Side-chain replacements in a minibinder designed against arsenate reductase

The target was a bacterial arsenate reductase, an enzyme that reduces arsenate to arsenite. The site comprised a loop bearing methionine and proline, a neighboring helix with both charged and nonpolar side chains, and a nearby strand.

Target sequence: MSKKRIMFVCIHNSARSQMCEAFVRHYASDRFEVHSSGIEAGNLNPLVVKAMEEIGISMKGQYAKSAKDYIDRGEAFDYVVTVCDESNAERCPMFPGRSERIHWGFPDPSALQGTDEQKLAGIRPIRDDIHQKVKKWLAEN

Starting binder, 63 residues: QRKYSLKQVERAIEWVLELLKKYPNNEKNKKKRKIFKKWLKQLLEDREILKKEKKKKKKKKKQ

Predicted complex (target, then binder):
């Protein structure tokens, strides 16, 4: 019995898609093989890691990955979820192939300004929105 | 479920065409190329659907 394969994708794979990956891995790794990637892969945001640790969810072993590498290998997914905000939807990468295509708009943590404490404060509501969206989706699927 | 835009589909077509160049037609690449050709066919179909939708919107706006 093979697991369903789910890909979360954003531009840099530094925050939103990484949080989605962590939540799915935490709640449903028995049912899903979860991945995340970006078209212009950057680095996992350390404030995102801290925000996830605050609610007891580890991102250990997670890192920014290239969508092109997955495509280059001919990998296919049952679900592809783009997690860019609506203003950047045109820039979000499309995975070729047959999959259920889902879009979840979330604010971009990289747009947050200020000190690390101020940025972390802005990340928390984004984290919480993603948390609830993932839990709801997993309950329905 | 949200559909991809015409621009996103055209970008994906470019990616798949680059893959077909990168993995030339030989026995080594036969499995990969079958996947990429299937993807290209699906993307070309998607592009035509989106182009027809865009033409319908332009006609309504002109009237």
């Amino acid at each position: 019995m093979s697991k369903k394969r789910i890909m979360f994708v954003c531009i840099h794979n530094s925050a939103r898609s990484q949080m989605c990956e962590a939540f799915v891995r935490h709640y449903a790794s028995d049912r899903f093989e979860v991945h995340s990637s970006g078209i212009e892969a950057g680095n996992l945001n350390p404030l995102v890691v801290k925000a996830m640790e605050e609610i007891g969810i580890s991102m250990k072993g997670q890192y920014a990955k290239s969508a092109k590498d997955y495509i280059d290998r001919g990998e296919a997914f049952d679900y592809v979820v783009t997690v860019c905000d609506e203003s950047n939807a045109e820039r979000c990468p499309m995975f070729p192939g047959r999959s259920e295509r889902i879009h979840w708009g979330f604010p971009d943590p990289s747009a947050l300004q200020g000190t690390d404490e101020q940025k972390l404060a802005g990340i928390r509501p984004i984290r919480d929105d993603i948390h609830q969206k993932v839990k709801k989706w997993l309950a329905e699927n | 479920q949200r559909k991809y835009s015409l621009k996103q589909v055209e970008r994906a077509i470019e990616w798949v065409l680059e893959l077909l160049k990168k993995y030339p037609n030989n026995e080594k690449n036969k499995k990969k190329r079958k996947i990429f050709k299937k993807w290209l066919k699906q993307l070309l179909e998607d592009r035509e659907i989106l182009k027809k939708e865009k033409k319908k919107k332009k006609k309504k706006k002109k009237q």

All structures, and all judgments of whether a replacement strengthened, weakened or preserved binding, were computed rather than measured.

The starting binder met the site with two helices and an N-terminal loop. Its Tyr4, Val9, Ala12 and Leu43 surrounded target Met94, while its Trp15 and Trp39 rested against target Ile71. Each round was made from, and compared with, the best design so far, called the baseline.

In round 1, our model suggested that Arg11Leu+Asp46Thr hindered recognition of the target. Binder Arg11 had only grazed target Glu90, Arg91 and Cys92, and binder Asp46 had lightly touched target Met94. The variant could not be placed reliably. Such marginal contacts did not explain the loss, and neither replacement could be blamed alone. Both were dropped.

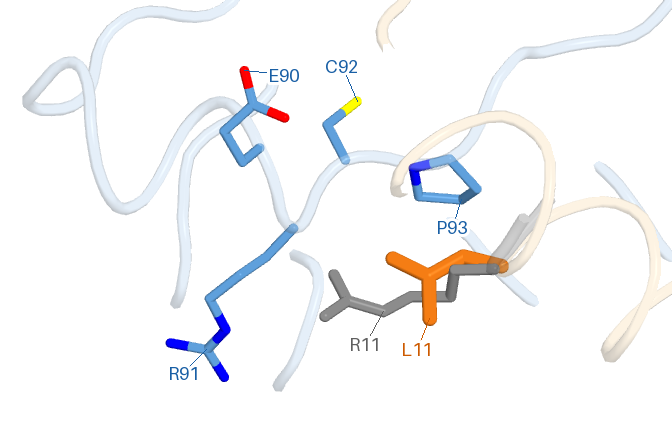
Arg11Leu, with the old side chain in gray, the new one in orange, and target Glu90, Arg91, Cys92 and Pro93 in blue. Throughout, dashed lines are the polar contacts of just the one model drawn; the text goes by what most predictions agree on, which may be fewer bonds.

In round 2, Arg2Leu had no appreciable predicted effect on the interaction. In the binder's N-terminal loop, arginine had rested on target His103, whereas leucine only brushed target Arg101. Binder Ser5 also lost its hydrogen bond to target Glu90. These contacts appeared dispensable in this design, and the baseline stood.

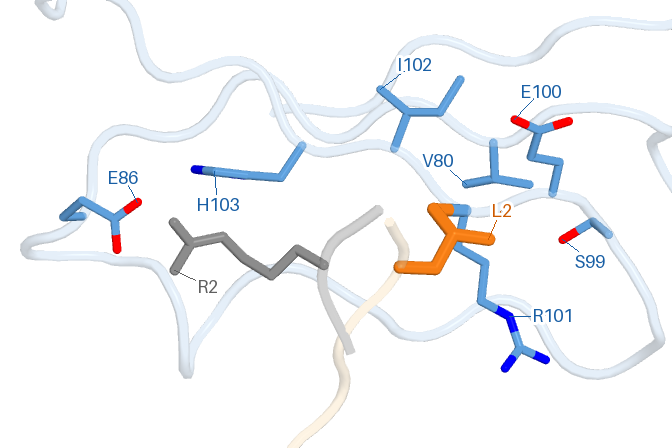
Arg2Leu beside target residues including Glu86, Arg101 and His103.

For the Leu19Gln variant of round 3, the interface was predicted to bind worse. Leu19, in the binder's first helix, had lain against target Asp72, and with glutamine no dependable binding arrangement emerged. A polar amide may have been a poor substitute for nonpolar packing surface, even beside an acidic residue. Leucine was retained.

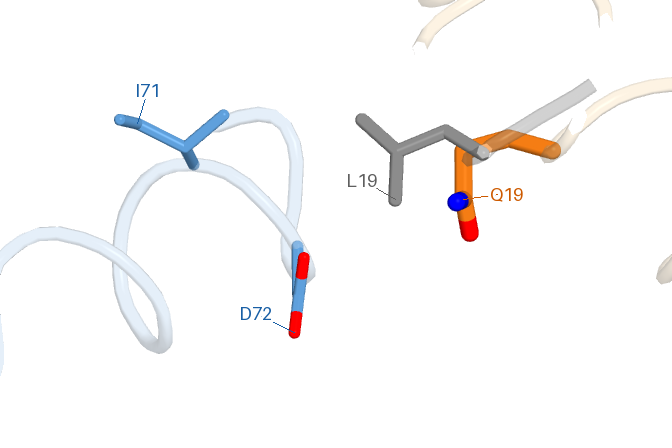
Leu19Gln with target Ile71 and Asp72.

The computed outcome of Arg11Lys in round 4 was no real change in binding. Lysine kept the charge but had no consistent partner, where arginine had skimmed target Glu90 to Cys92. Binder Trp39 gained contact with target Glu75, while binder Ser5 and Gln8 lost hydrogen bonds to target Glu90 and Ala89, respectively. The replacement was not kept.

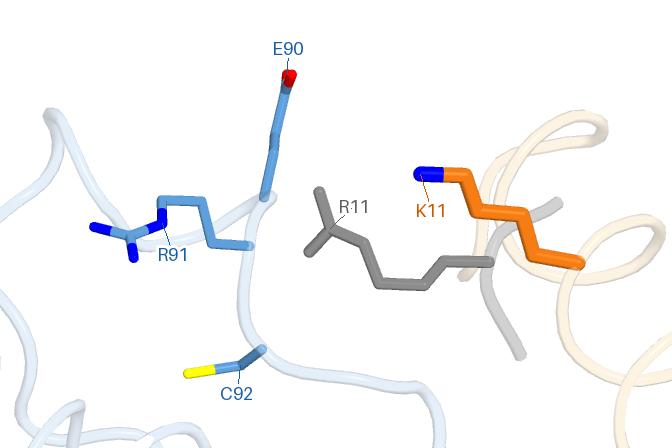
Arg11Lys near target Glu90, Arg91 and Cys92.

Round 5 introduced Val16Ile+Trp39Lys, and the binder's modelled hold on the target became far looser. Binder Val16 had touched target Pro96, and Trp39, in the second helix, had spanned target Ile71, Gly74 and Pro96. No reliable complex was obtained. Exchanging a broad ring for a flexible charged chain was a plausible cause, but this round did not separate the replacements. The pair was discarded.

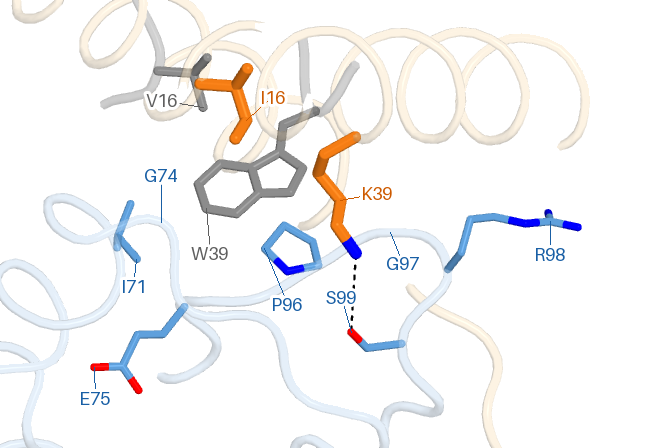
Val16Ile+Trp39Lys with target residues including Ile71, Gly74 and Pro96.

In round 6, our model suggested that Leu19Met left recognition essentially unaffected. Methionine lay against target Asp72 as leucine had, consistent with one flexible nonpolar chain standing in for another. Among other shifts, binder Lys3 gained a backbone hydrogen bond to target Arg101, and binder Tyr23 lost contact with target Asp72. The baseline was unchanged.

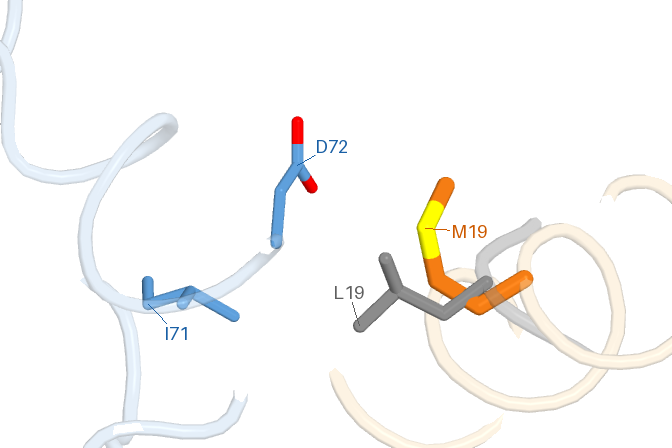
Leu19Met beside target Ile71 and Asp72.

Lys62Asn, in round 7, was predicted to be neutral toward the target. Neither side chain made lasting contact from this position at the binder's C-terminal end. Some hydrogen bonds shifted near the binder's N-terminus, with no evident link to the replacement. The starting design remained the baseline.

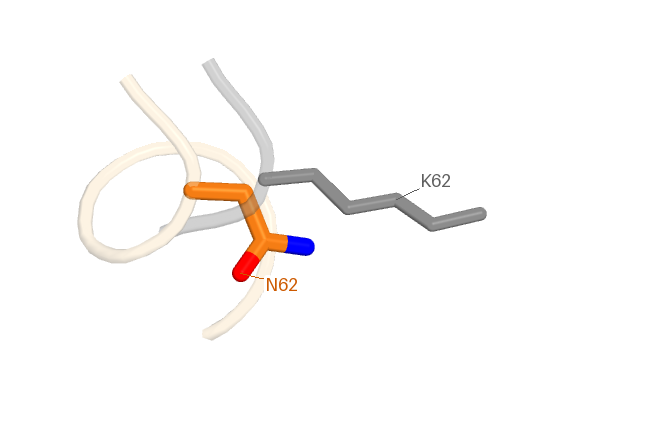
Lys62Asn, with the old binder laid onto the new pose and no target residue near enough to draw.

For the Ala12Val variant of round 8, the interface was predicted to bind better. Alanine, in the binder's first helix, had contacted target Met94, whereas valine reached target Pro96. Its additional methyl groups probably filled space against this nonpolar stretch of loop. Ala12Val entered the baseline.

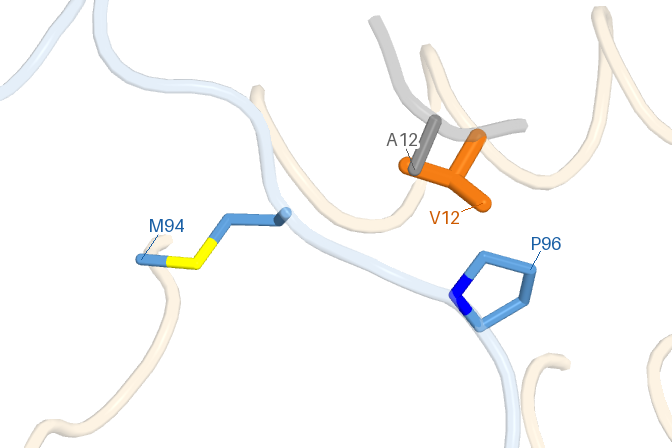
Ala12Val with target Met94 and Pro96.

The computed outcome of Leu19Phe in round 9 was a large loss of binding. Leucine had rested on target Asp72, and the phenylalanine variant found no convincing position on the target. The rigid ring may not have been accommodated in this particular design, although there were no new contacts to examine. The baseline kept leucine.

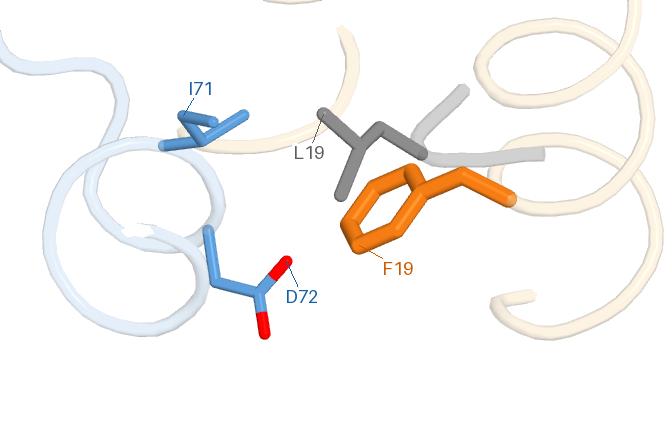
Leu19Phe near target Ile71 and Asp72.

Round 10 introduced Val16Ile+Lys38Arg, and the modelled hold became tighter. Binder Val16 had no stable contact in this baseline, while the larger isoleucine just reached target Ile71 and Pro96. Binder position 38 had no regular partner before or after. Binder Trp39 added contact with target Glu75, although losses included a salt bridge from binder Asp46 to target Arg98. Extra nonpolar bulk may have helped, but neither replacement was tested alone. Both were carried forward.

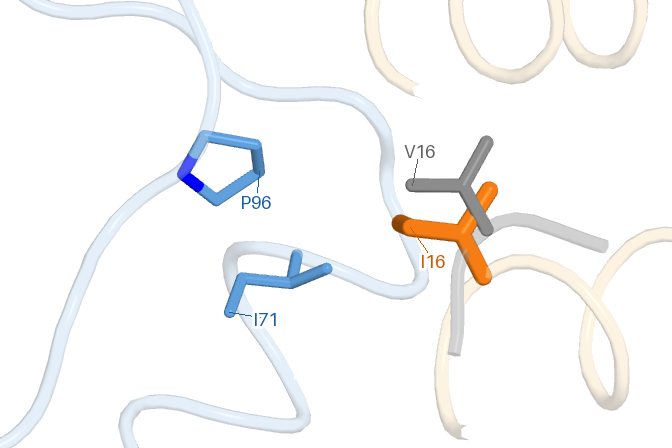
Val16Ile with target Ile71 and Pro96.

In round 11, our model suggested that Arg2Leu hindered recognition. Binder Arg2 now formed a salt bridge with target Glu86 besides touching target His103. Leucine exchanged these for contact with target Thr82, and binder Ser5 lost its hydrogen bond to target Glu90. Arginine's added role may explain why a replacement tolerated in round 2 was now costly. It was rejected.

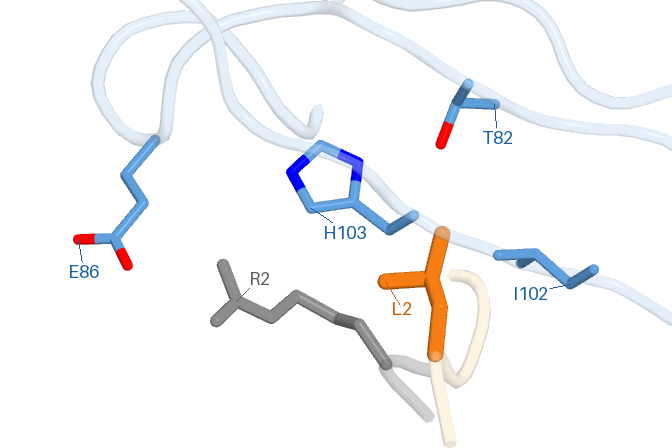
Arg2Leu with target Thr82, Glu86, Ile102 and His103.

Trp39Phe, in round 12, was predicted to be strongly unfavorable. Tryptophan had covered target Ile71, Gly74, Glu75 and Pro96, and the variant could not be positioned with confidence. Aromatic character alone seemed insufficient, perhaps because only the larger indole could bridge these separate segments of the target. Tryptophan stayed.

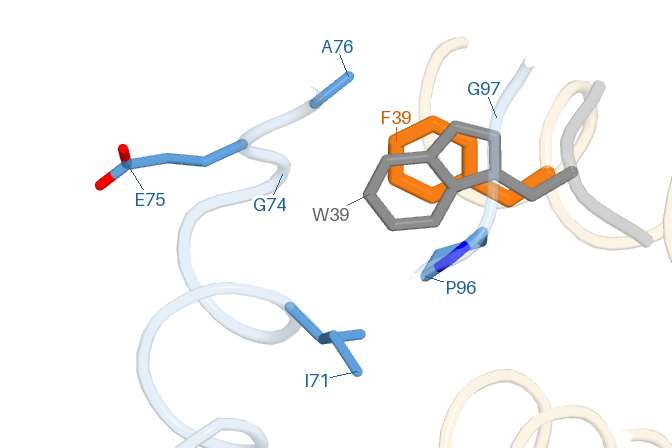
Trp39Phe among target residues including Ile71, Gly74, Glu75 and Pro96.

For the Arg2Lys variant of round 13, the interface was predicted to bind about as before. Lysine lacked the salt bridge to target Glu86, but lay along target Arg101, Ile102 and His103 and formed a main-chain hydrogen bond with the Arg101 backbone. These contacts may have compensated in a way that leucine's had not. The baseline kept arginine.

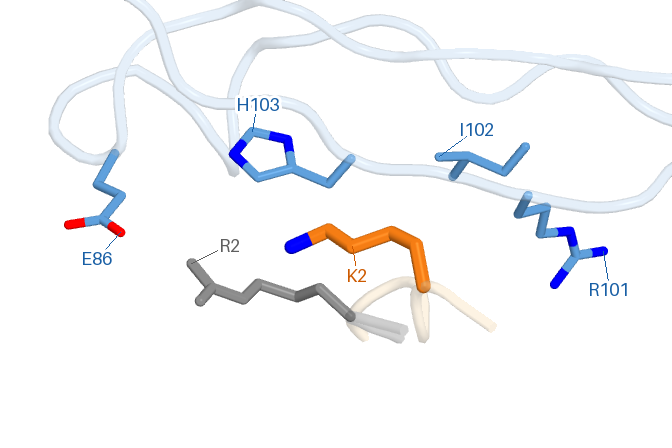
Arg2Lys with target Glu86, Arg101, Ile102 and His103.

The computed outcome of Gln1Tyr+Ser5His in round 14 was no real change in binding. Tyrosine stayed against target Arg101 without glutamine's hydrogen bond to its backbone. Histidine traded serine's hydrogen bond to target Glu90 for packing against target Ala89 and Glu90. Gains elsewhere, including a salt bridge from binder Glu18 to target Lys68, may have offset these losses. Neither replacement was adopted.

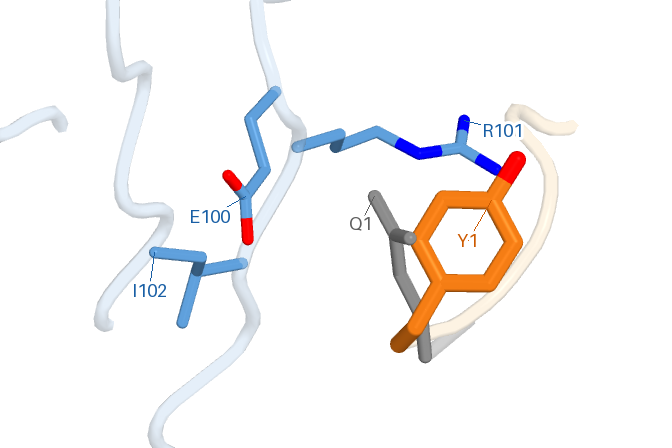
Gln1Tyr beside target Glu100, Arg101 and Ile102.

Round 15 introduced Lys32Arg, and the modelled hold was neither tighter nor looser. From the binder's second helix, lysine had donated a hydrogen bond to the backbone of target Asp72, whereas arginine formed a salt bridge with that residue's side chain. One polar contact apparently substituted for another, and the baseline stood.

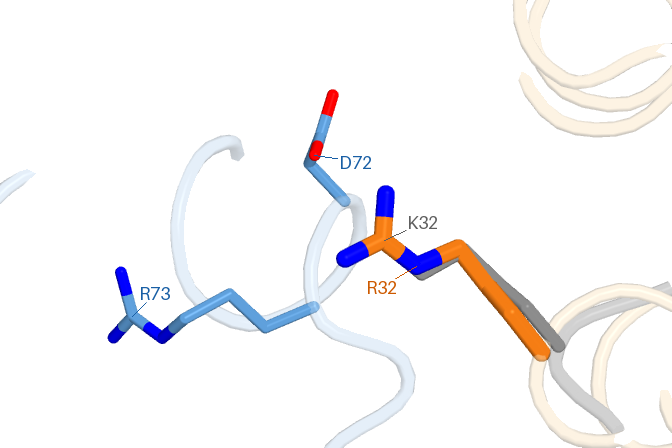
Lys32Arg with target Asp72 and Arg73.

In round 16, our model suggested that Phe36Leu hindered recognition. The ring, also in the second helix, had pressed against target Asp72, while leucine made only glancing contact with target Ile71. The smaller side chain probably left this surface less well covered, and gains elsewhere, such as binder Arg11 meeting target Ile39, did not compensate. Phenylalanine was retained.

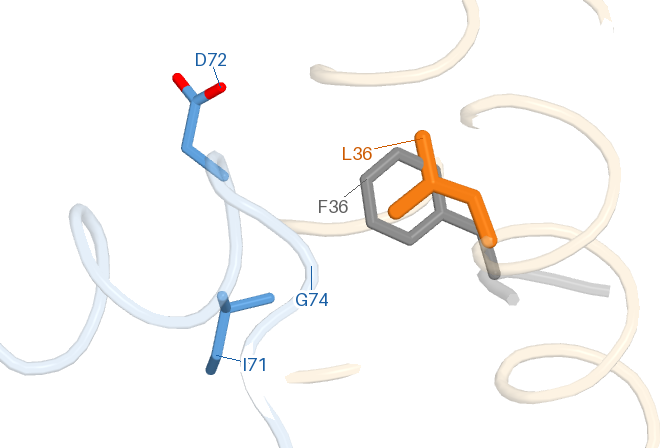
Phe36Leu with target Ile71, Asp72 and Gly74.

Trp39Val, in round 17, was predicted to be highly unfavorable, and no trustworthy complex emerged. Valine is nonpolar but was presumably much too short to replace tryptophan across target Ile71, Gly74, Glu75 and Pro96. Together with the phenylalanine result, this pointed to a need for the indole's size and shape. The baseline was unchanged.

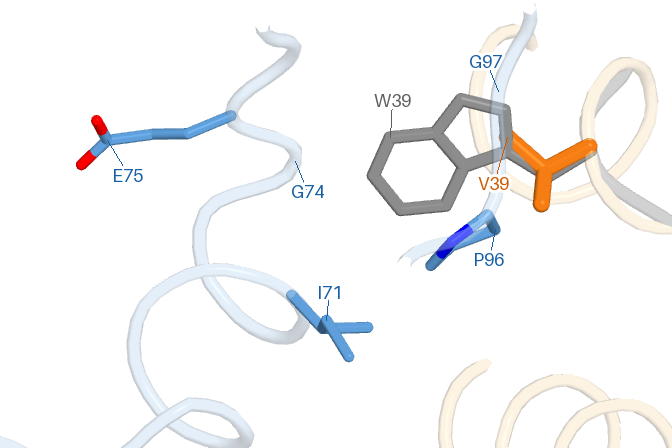
Trp39Val, laid onto the earlier design's pose, with target residues including Ile71, Gly74, Glu75 and Pro96.

For the Leu19Phe variant of round 18, the interface was predicted to bind far better. Leucine by now touched target Ile71 as well as Asp72, and phenylalanine kept these contacts while extending to target Lys68. Binder Gln8 and Arg11 gained packing against target Met94 and Ile39, respectively, although binder Ser5 lost its hydrogen bond to target Glu90. The only sequence difference from round 9 was Val16Ile+Lys38Arg, so the reversal depended on that pair. Binder Ile16, a helical turn away, may have helped seat the ring. Leu19Phe joined the baseline.

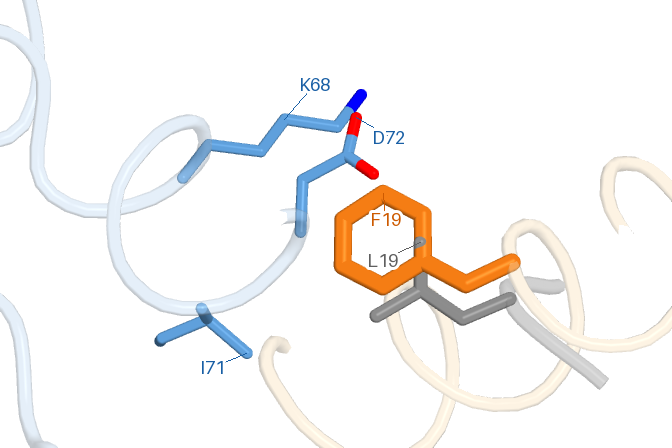
Leu19Phe with target Lys68, Ile71 and Asp72.

The computed outcome of Leu43Phe in round 19 was a large loss of binding. Leucine, in the binder's second helix, had contacted target Met94. Phenylalanine reached target Pro96 as well, but binder Val12 lost its own contact with that proline. The ring may therefore have crowded an already well-fitted cluster, despite new hydrogen bonds elsewhere. It was not kept.

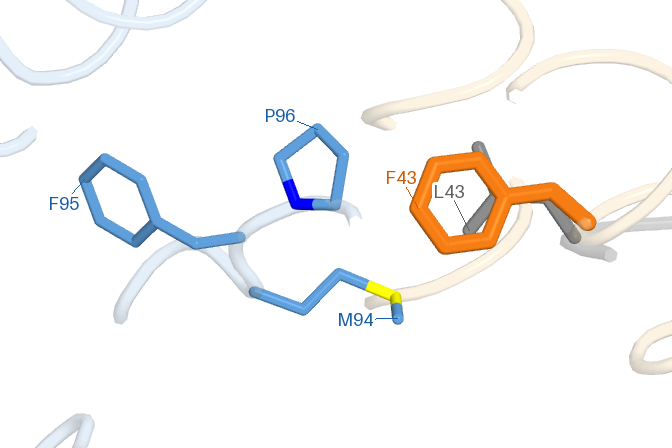
Leu43Phe with target Met94, Phe95 and Pro96.

The best design overall was that of round 18, which carried Ala12Val+Val16Ile+Leu19Phe+Lys38Arg. It was predicted to bind far better than the starting design, and its interface was modelled with confidence.

Final sequence: QRKYSLKQVERVIEWILEFLKKYPNNEKNKKKRKIFKRWLKQLLEDREILKKEKKKKKKKKKQ

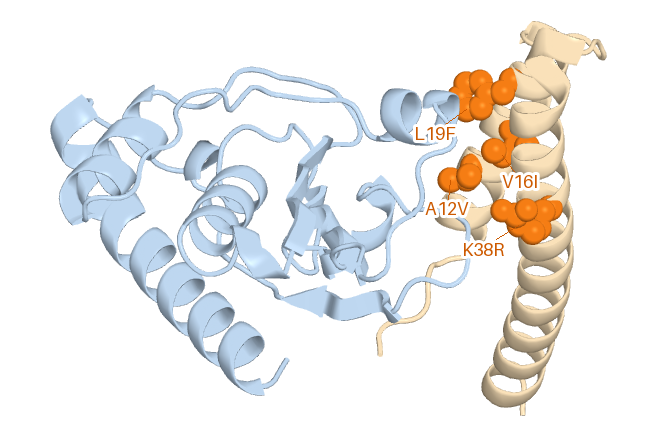
The whole final complex, with the target in pale blue, the binder in pale orange and the side chains that differ from the start as orange spheres.

Taken together, the predictions favored a closely fitted nonpolar surface over target Ile71, Met94 and Pro96. On the binder, this meant tryptophan at position 39 and moderately sized aliphatic side chains at 12 and 43, namely valine and leucine. Along the target helix bearing Lys68 and Asp72, they favored phenylalanine at binder positions 36 and 19, the latter only with Ile16 and Arg38 present. Binder position 2 was best served by a long basic side chain, either arginine or lysine, once the interface had improved. Binder Tyr4, Gln8, Val9 and Trp15 also contacted the target but were never varied.

The predictions argued against shrinking binder Trp39 or Phe36, placing glutamine at 19, enlarging Leu43 to a ring, or combining Arg11Leu+Asp46Thr. Exchanges between lysine and arginine at binder positions 2, 11 and 32 made little difference. Every predicted gain included added nonpolar bulk on the first helix, and the value of a replacement could depend on the residues already in place.